Interviewer: The target is a Radical SAM core domain-containing protein from Petrotogaceae.

Target sequence: MILSGIRTFSFVDYPKKISAVIYTGGCNFKCPWCHNWKIAYSNNYKKIPEDTIIKKLIDLKKRLNAVCITGGEPTINNDLFEFIQKIKQLDYEIKLDTNGTNPKMLEKLLKKDLINYVAMDIKSSPKNYEKLTNTKLNMDNIFKSIDILRKNSIDYEFRMTFVPNLSNQKDIEFFENFINQNEKGYITIANSTEIFKINKNVKLKTEKLIIR

Starting minibinder: MSKIFKELESLLEEFVYADPDELPDIKEKYEKLKKRIESEEGDEEYLEILKIIEQPLDRAEKQQ

The predicted pose of the binder on its target:
């Protein structure tokens, strides 16, 4: 596991719970607008020993019952399954953030009941995906991950970041039509970062998506 | 972030790092903040955040 950080508490990352937040390093996307770009693709981050993270989670169990795993893209780590098993053995509820490019890892985690909640990114409409992610990809894996979430009894959400310079109305319309009536679809407006400036003010209008 | 949100975040940080003998002071700060939120804000968002914080506090007291 490439582990780049831990926040010892948050009340905004795990729905309705106080949680620790674990940040993994590396990502298979290079989104220009990524607010975690330093740990995702800059190589300008420290690696934290796994045992250090596990020791902190043991100490935090007195106060917390939930952990969020996020960062770059957690599922690029081949040992994510084993890492999550260790956390689950501490009796935490676990939320996984993912871009959905690894349906195989997602399915493996769900079949073993190792995670309790998934937040999956839908970066844009399919045609705009390469622009938003700065990555050439096969959309089949994204659709497989969506299907896996829909076929399992797990709590999940889909989320889109609207990037004023890159996103457009067709992306919003796609996401609105994509979200089933019983699903949660969240949309937010991207903020400027050190490496990506946003010069447009945009107000989102939607009756189906939850603006966050 | 609202001022209330920052105060809740600060209180939670104290709670996470608190020794057992610090818990009564933290609970008192929580109750004062809760009363202020209930009397002034009434916003459903803040009421949900209070529920999220109260459960761990109650559990930690019982474990003493």
């Amino acid at each position: 596991m490439i582990l780049s950080g831990i926040r010892t508490f948050s009340f905004v990352d795990y729905p309705k719970k106080i949680s620790a937040v674990i940040y993994t390093g590396g990502c298979n996307f290079k989104c220009p607008w990524c607010h975690n770009w330093k740990i995702a693709y800059s190589n300008n981050y420290k690696k934290i020993p796994e045992d250090t993270i596990i020791k902190k989670l043991i100490d935090l169990k007195k106060r917390l019952n939930a952990v969020c795993i996020t960062g770059g893209e957690p599922t690029i780590n081949n040992d994510l399954f084993e890492f999550i098993q260790k956390i689950k053995q501490l009796d935490y509820e676990i939320k996984l953030d993912t871009n959905g490019t690894n349906p195989k890892m997602l399915e493996k985690l769900l079949k073993k009941d190792l995670i309790n909640y998934v937040a999956m990114d839908i970066k844009s409409s399919p045609k705009n995906y390469e622009k938003l992610t700065n990555t050439k990809l096969n959309m089949d894996n994204i659709f497989k991950s969506i299907d896996i979430l829909r076929k399992n009894s797990i709590d999940y959400e889909f989320r889109m970041t609207f990037v004023p310079n890159l996103s457009n109305q067709k992306d919003i319309e796609f996401f609105e039509n994509f979200i089933n009536q019983n699903e949660k679809g969240y949309i937010t407006i991207a903020n400027s970062t050190e490496i990506f400036k946003i010069n447009k003010n945009v107000k989102l209008k939607t009756e189906k998506l939850i603006i966050r | 972030m609202s001022k209330i949100f920052k105060e809740l975040e600060s209180l939670l940080e104290e709670f996470v790092y608190a020794d057992p003998d610090e818990l009564p002071d933290i609970k008192e700060k929580y109750e004062k903040l809760k009363k202020r939120i209930e009397s002034e804000e009434g916003d459903e968002e803040y009421l949900e955040i209070l529920k999220i914080i109260e459960q761990p506090l109650d559990r930690a007291e019982k474990q003493q």

Designer: The structures and binding effects discussed here all come from computation, not from measurement.

Interviewer: Does R59V, in the binder's third helix, strengthen or weaken the complex with the target?

Designer: Arg59 has no contacts I can assign, because the starting design has no reliable placement on the target. The substitution is predicted to do neither. With valine the placement remains uncertain, so this says little about the position, and we keep the starting design.

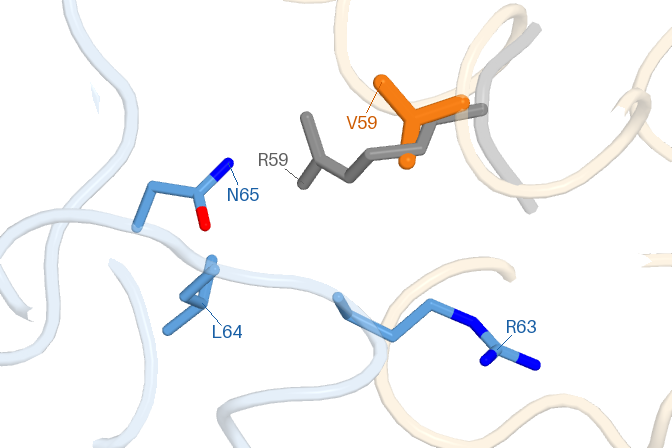
R59V near target Arg63, Leu64 and Asn65, with the old side chain in gray, the new one in orange and target residues in blue. Only one of the repeated predictions is pictured each time, with dashes for its possible hydrogen bonds; the discussion ignores those that don't recur across predictions.

Interviewer: Take L12F in the first helix, where Leu12 likewise has no dependable contacts. Does it leave binding intact?

Designer: Yes, and predicted binding improves greatly. The binder now adopts a well-defined position, with Phe12 against the target's Phe9, Phe11, Ile18 and Leu64. Those residues form a hydrophobic patch, and a broad aromatic ring probably fills it more completely than leucine can. This variant becomes the working design.

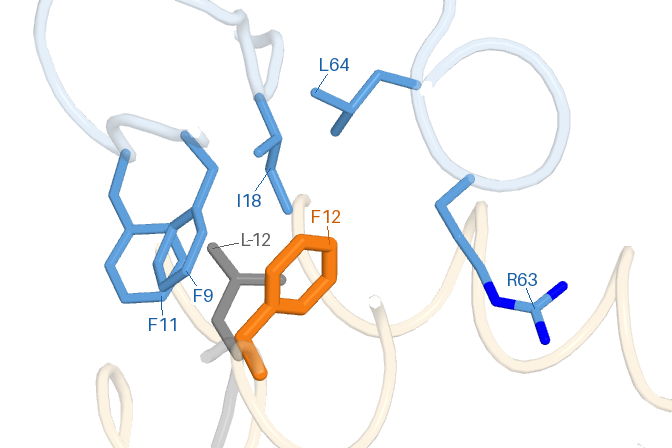
L12F with target Phe9, Phe11, Ile18, Arg63 and Leu64.

Interviewer: Binder Pro56, in the third helix, only grazes target Ile18 and Arg63. Say whether P56N hurts or helps.

Designer: It helps, according to the prediction. Asn56 hydrogen-bonds to the backbone of target Arg63, which proline's side chain cannot do. Proline also tends to distort helices, so its removal may contribute too. We carry P56N forward alongside L12F.

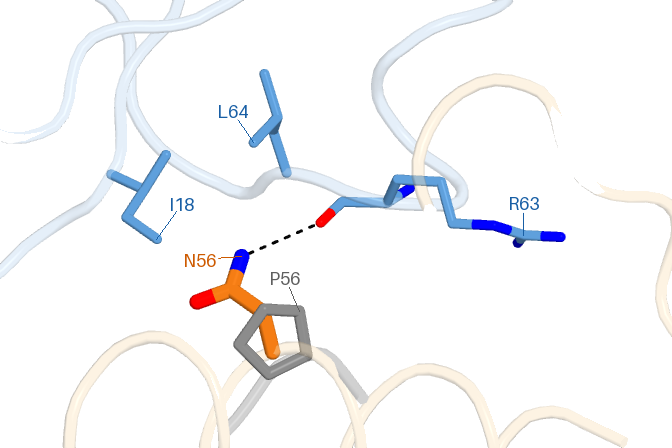
P56N with target Ile18, Arg63 and Leu64.

Interviewer: Gln63, near the binder's C-terminus, brushes target Lys62. Does Q63E make it bind better?

Designer: No, modelled binding stays about the same. Glutamate could pair with that lysine, but it remains at the fringe too. Elsewhere, binder Glu9 gains a salt bridge with target Arg7, while binder Tyr17 loses its hydrogen bond to target Lys56. Those changes may offset each other. We keep Gln63.

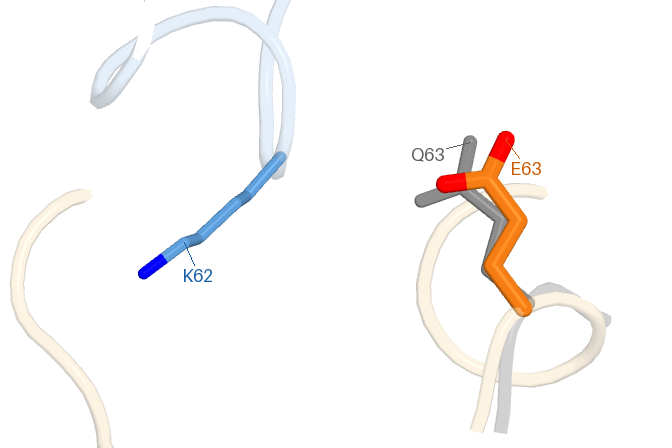
Q63E with target Lys62.

Interviewer: Ile52, in the binder's third helix, rests against target Lys16, Lys17 and Ile18. Is the complex stronger or weaker with I52D?

Designer: Neither, as computed. Asp52 lies against target Lys17 and hydrogen-bonds to the backbone of target Ile18. Binder Glu48 picks up contact with target Lys16, but binder Tyr17 loses its bond to target Lys56, and binder Ile53 leaves target Phe11. Polar gains seem to balance the losses, so the substitution is not kept.

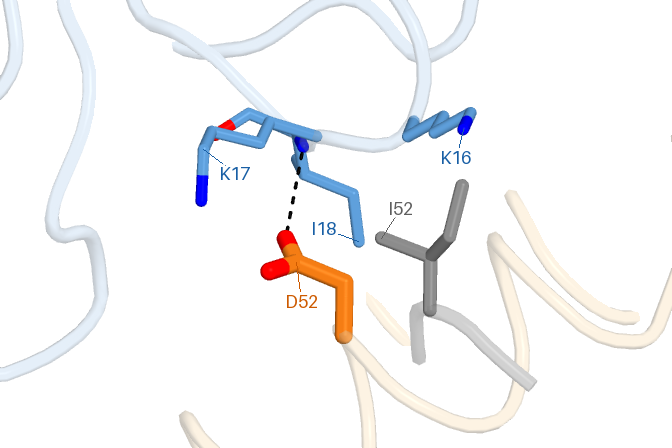
I52D with target Lys16, Lys17 and Ile18.

Interviewer: Binder Asn56 has that hydrogen bond to the target's Arg63 backbone. Does binding survive N56H?

Designer: Yes, it is predicted to be essentially untouched. His56 makes the same bond and also leans on target Ile18 and Leu64, without a clear benefit. Both asparagine and histidine can donate a hydrogen bond, and both replace the original proline, which may be why they do equally well. Asn56 stays.

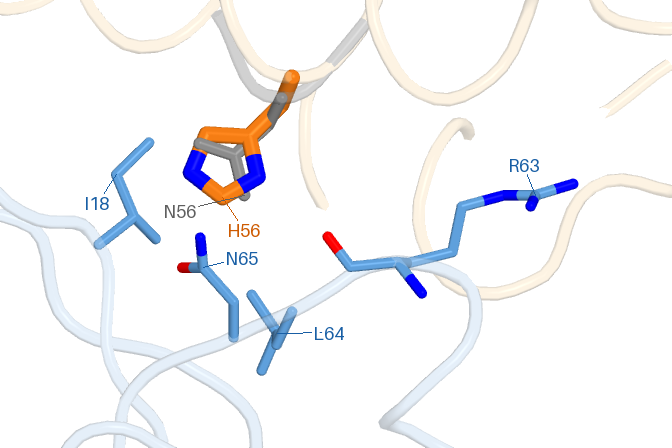
N56H with target Ile18, Arg63, Leu64 and Asn65.

Interviewer: Phe15, in the binder's first helix, lies against target Arg63 and hydrogen-bonds to it through its own backbone. Does F15L help or hurt?

Designer: It hurts predicted binding badly, and the binder no longer has a reliable placement. Leucine offers the same backbone groups, so the ring is probably what matters. An aromatic face suits arginine's flat, positively charged end and may hold it in place for the hydrogen bond. We keep Phe15.

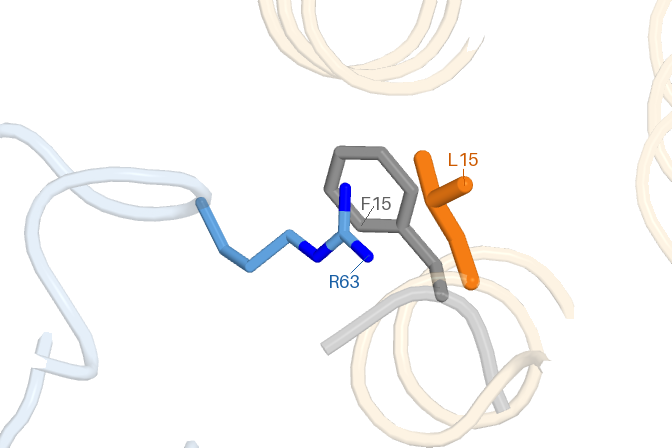
F15L with target Arg63.

Interviewer: Back to binder Ile52, against target Lys16, Lys17 and Ile18. Does I52L give better binding?

Designer: Yes, computed binding goes up. Leu52 touches the same target residues, so the contacts alone don't explain the gain. Leucine branches farther from the backbone and is more comfortable in a helix, and it may fit more snugly against Ile18 and the lysines' hydrocarbon stems. I52L joins the working design.

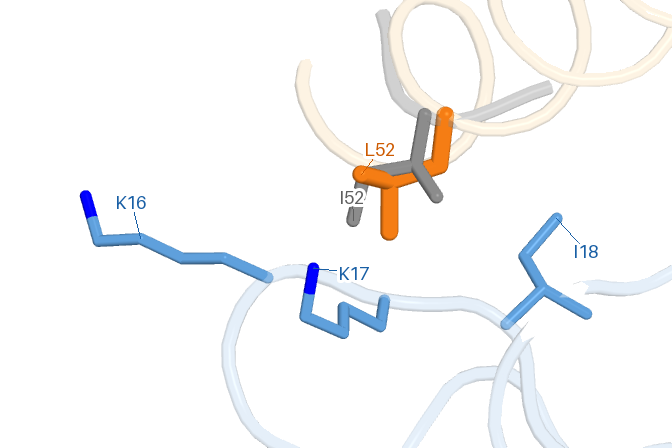
I52L with target Lys16, Lys17 and Ile18.

Interviewer: Leu23, in the binder's second helix, only just reaches target Arg63. Does L23W strengthen or weaken the complex?

Designer: The prediction is that it does neither. Despite its large ring, Trp23 hardly engages the arginine either. Meanwhile binder Phe12 loses contact with target Leu64, and binder Tyr17 loses its hydrogen bond to target Thr8. The extra bulk seems to nudge the interface without adding to it, so Leu23 stays.

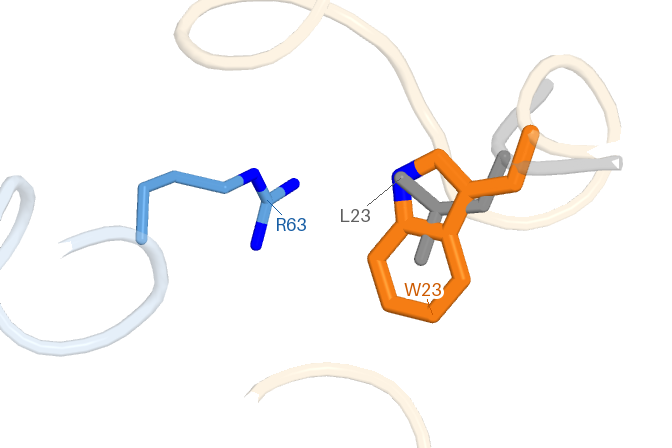
L23W with target Arg63.

Interviewer: The binder's C-terminal residue, Gln64, has no lasting contact with the target. Does Q64R leave binding intact?

Designer: Yes, with essentially no predicted change. Arginine finds no steady partner either, probably because this end of the chain is loose and exposed to solvent. We keep the glutamine.

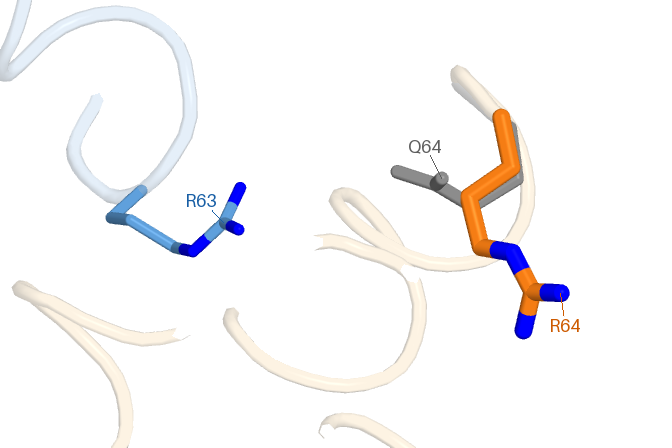
Q64R with target Arg63.

Interviewer: Asp21, in the binder's second helix, also makes no steady target contact. Tell me whether D21S hurts or helps.

Designer: Neither, in the modelled complex. Ser21 stays clear of the target as well, so the negative charge there seems unimportant for recognition. The working design is unchanged.

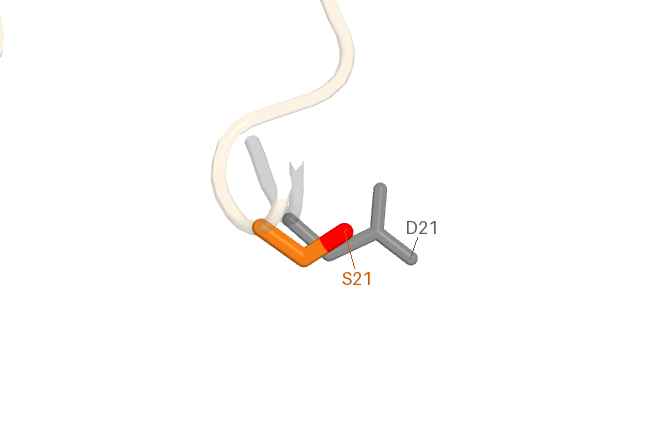
D21S, with no target residue close enough to be drawn.

Interviewer: Tyr17, in the binder's first helix, hydrogen-bonds to target Thr8 and Lys56. Does Y17E improve binding?

Designer: No, it is expected to stay about the same. Glu17 holds no steady contact with the target, so the tyrosine's bonds vanish at little apparent cost. They may be exposed enough for water to replace them easily. With nothing gained, we keep Tyr17.

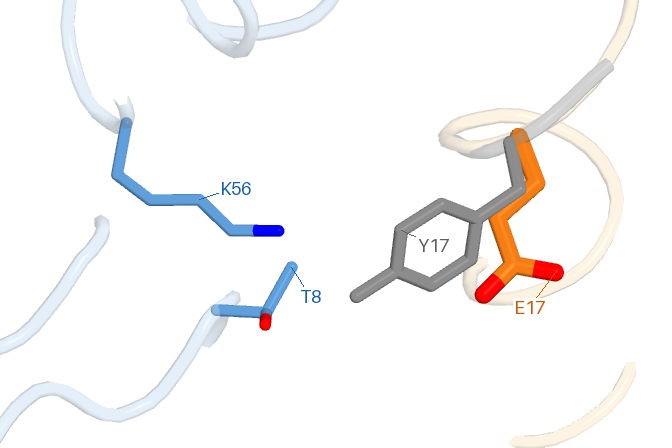
Y17E with target Thr8 and Lys56.

Interviewer: In the working design, binder Arg59 rests on target Asn65. Does R59A make the complex stronger or weaker?

Designer: Neither, by prediction. Alanine is too short to maintain the contact, which suggests that it contributes little. The earlier valine also made no difference, though that binder had no settled placement. Arg59 stays.

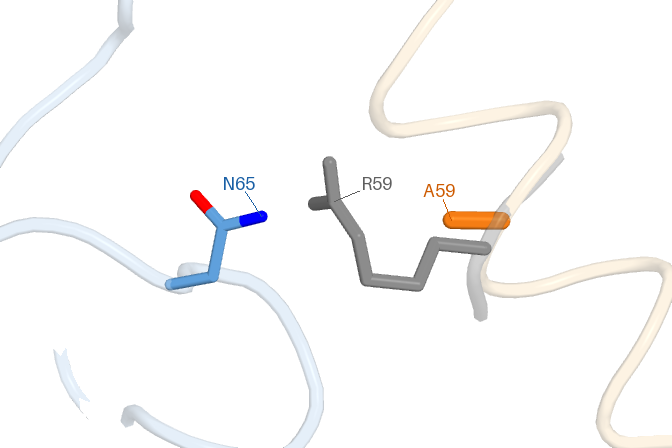
R59A with target Asn65.

Interviewer: Leu8, in the binder's first helix, sits against target Phe11. Does binding hold up with L8Q?

Designer: Yes, computed binding is essentially unaffected. Gln8 still touches Phe11, presumably through its hydrocarbon portion. This position probably lies at the rim of the hydrophobic patch, where a polar tip can reach water. The substitution is not carried forward.

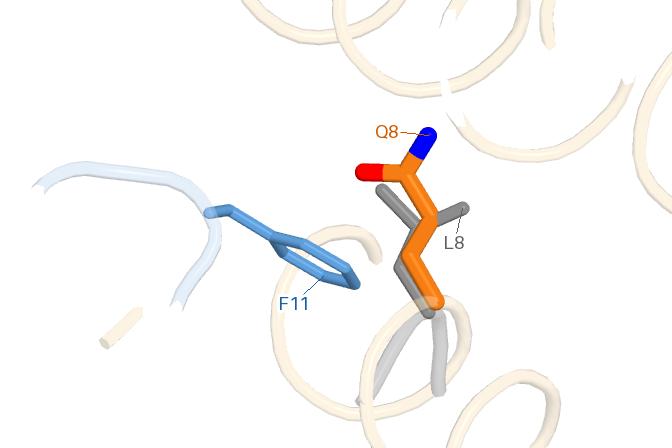
L8Q with target Phe11.

Interviewer: Binder Leu52 lies against target Lys16, Lys17 and Ile18. Say whether L52Y hurts or helps.

Designer: It hurts, and the predicted loss is large. Tyr52 touches target Lys17, Ile18 and Asn65, with hydrogen bonds to the backbones of the latter two and to Asn65's side chain. Binder Glu48, Ile53 and Asn56 also gain contact with target Lys16, Ile18 and Arg63, respectively.

But Asn56 loses its hydrogen bond to the target's Arg63 backbone, binder Glu9 leaves target Phe9, and binder Tyr17 loses its bond to target Lys56. Since the smaller isoleucine, aspartate and leucine all fit here, I infer that tyrosine is too bulky and shifts the binder. New contacts need not mean a better fit. We keep Leu52.

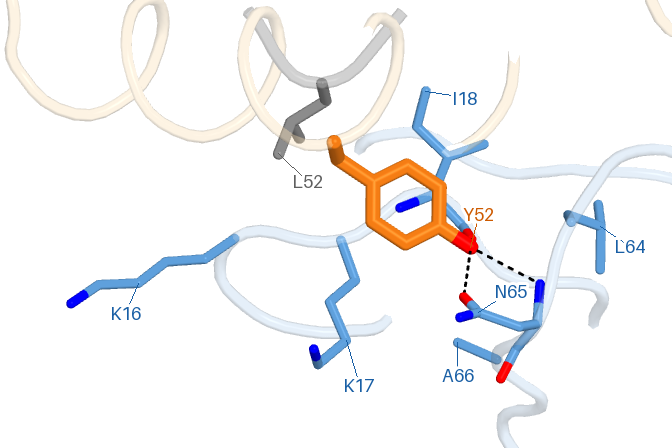
L52Y with target Lys16, Lys17, Ile18, Leu64, Asn65 and Ala66.

Interviewer: Glu13, in the binder's first helix, touches target Phe9. Does E13N make it bind better?

Designer: No, predicted binding is about level. Asn13 keeps the contact with Phe9, which apparently needs neither glutamate's charge nor its length. Glu13 stays.

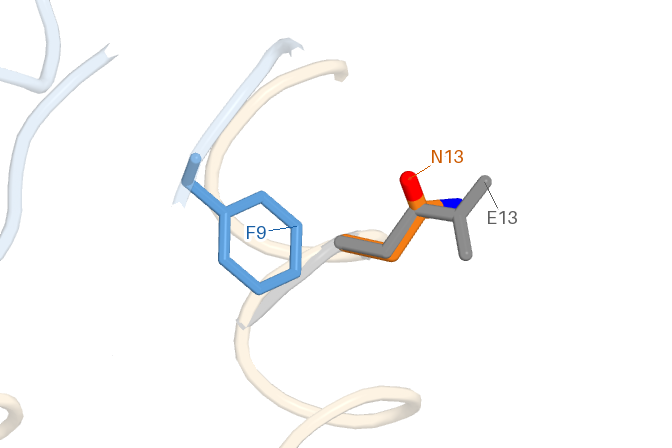
E13N with target Phe9.

Interviewer: Asp25, in the binder's second helix, has no persistent target contact. Does D25S strengthen or weaken the complex?

Designer: It is computed to do neither. Ser25 is also out of the target's reach, which likely explains the lack of effect. We keep Asp25.

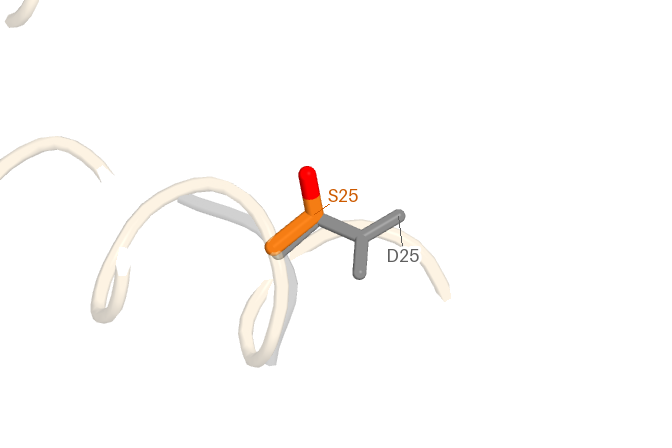
D25S, with no target residue near enough to be shown.

Interviewer: Which design comes out best overall?

Designer: The one carrying L12F/I52L/P56N. It is predicted to bind far better than the start, with a well-defined interface.

Final sequence: MSKIFKELESLFEEFVYADPDELPDIKEKYEKLKKRIESEEGDEEYLEILKLIEQNLDRAEKQQ

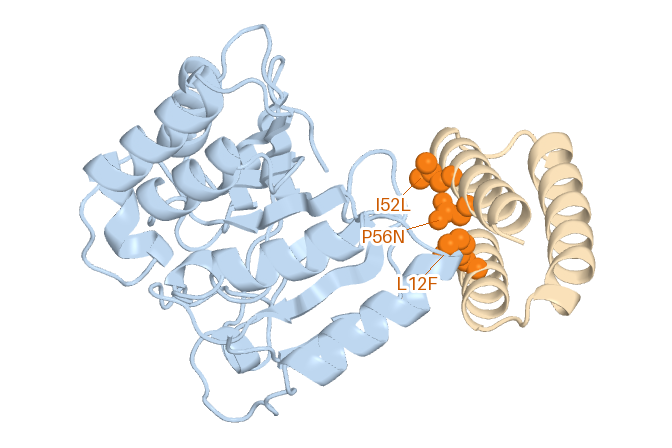
The whole final complex, with the target in pale blue, the binder in pale orange and side chains that differ from the start as orange spheres.

Interviewer: What does this target want from a binder?

Designer: The predictions favor aromatic rings at two positions in the binder's first helix. Phe12 covers the target's hydrophobic patch of Phe9, Phe11, Ile18 and Leu64, while Phe15 lies against target Arg63. Leucine does much worse at either position. Binder Phe5, Ile49 and Ile53 also surround target Phe11, and binder Ala18's backbone bonds to target Arg63, though no variant tests those residues.

In the third helix, the predictions favor leucine at 52, against target Lys16, Lys17 and Ile18. At 56 they favor a side chain that can hydrogen-bond to the target's Arg63 backbone, either asparagine or histidine.

They argue against proline at 56, a residue as bulky as tyrosine at 52, and giving up either key phenylalanine ring. The substitutions tried at binder positions 8, 13, 17, 21, 23, 25, 59, 63 and 64 make little predicted difference, so the priority is a close fit on the hydrophobic patch and around target Arg63.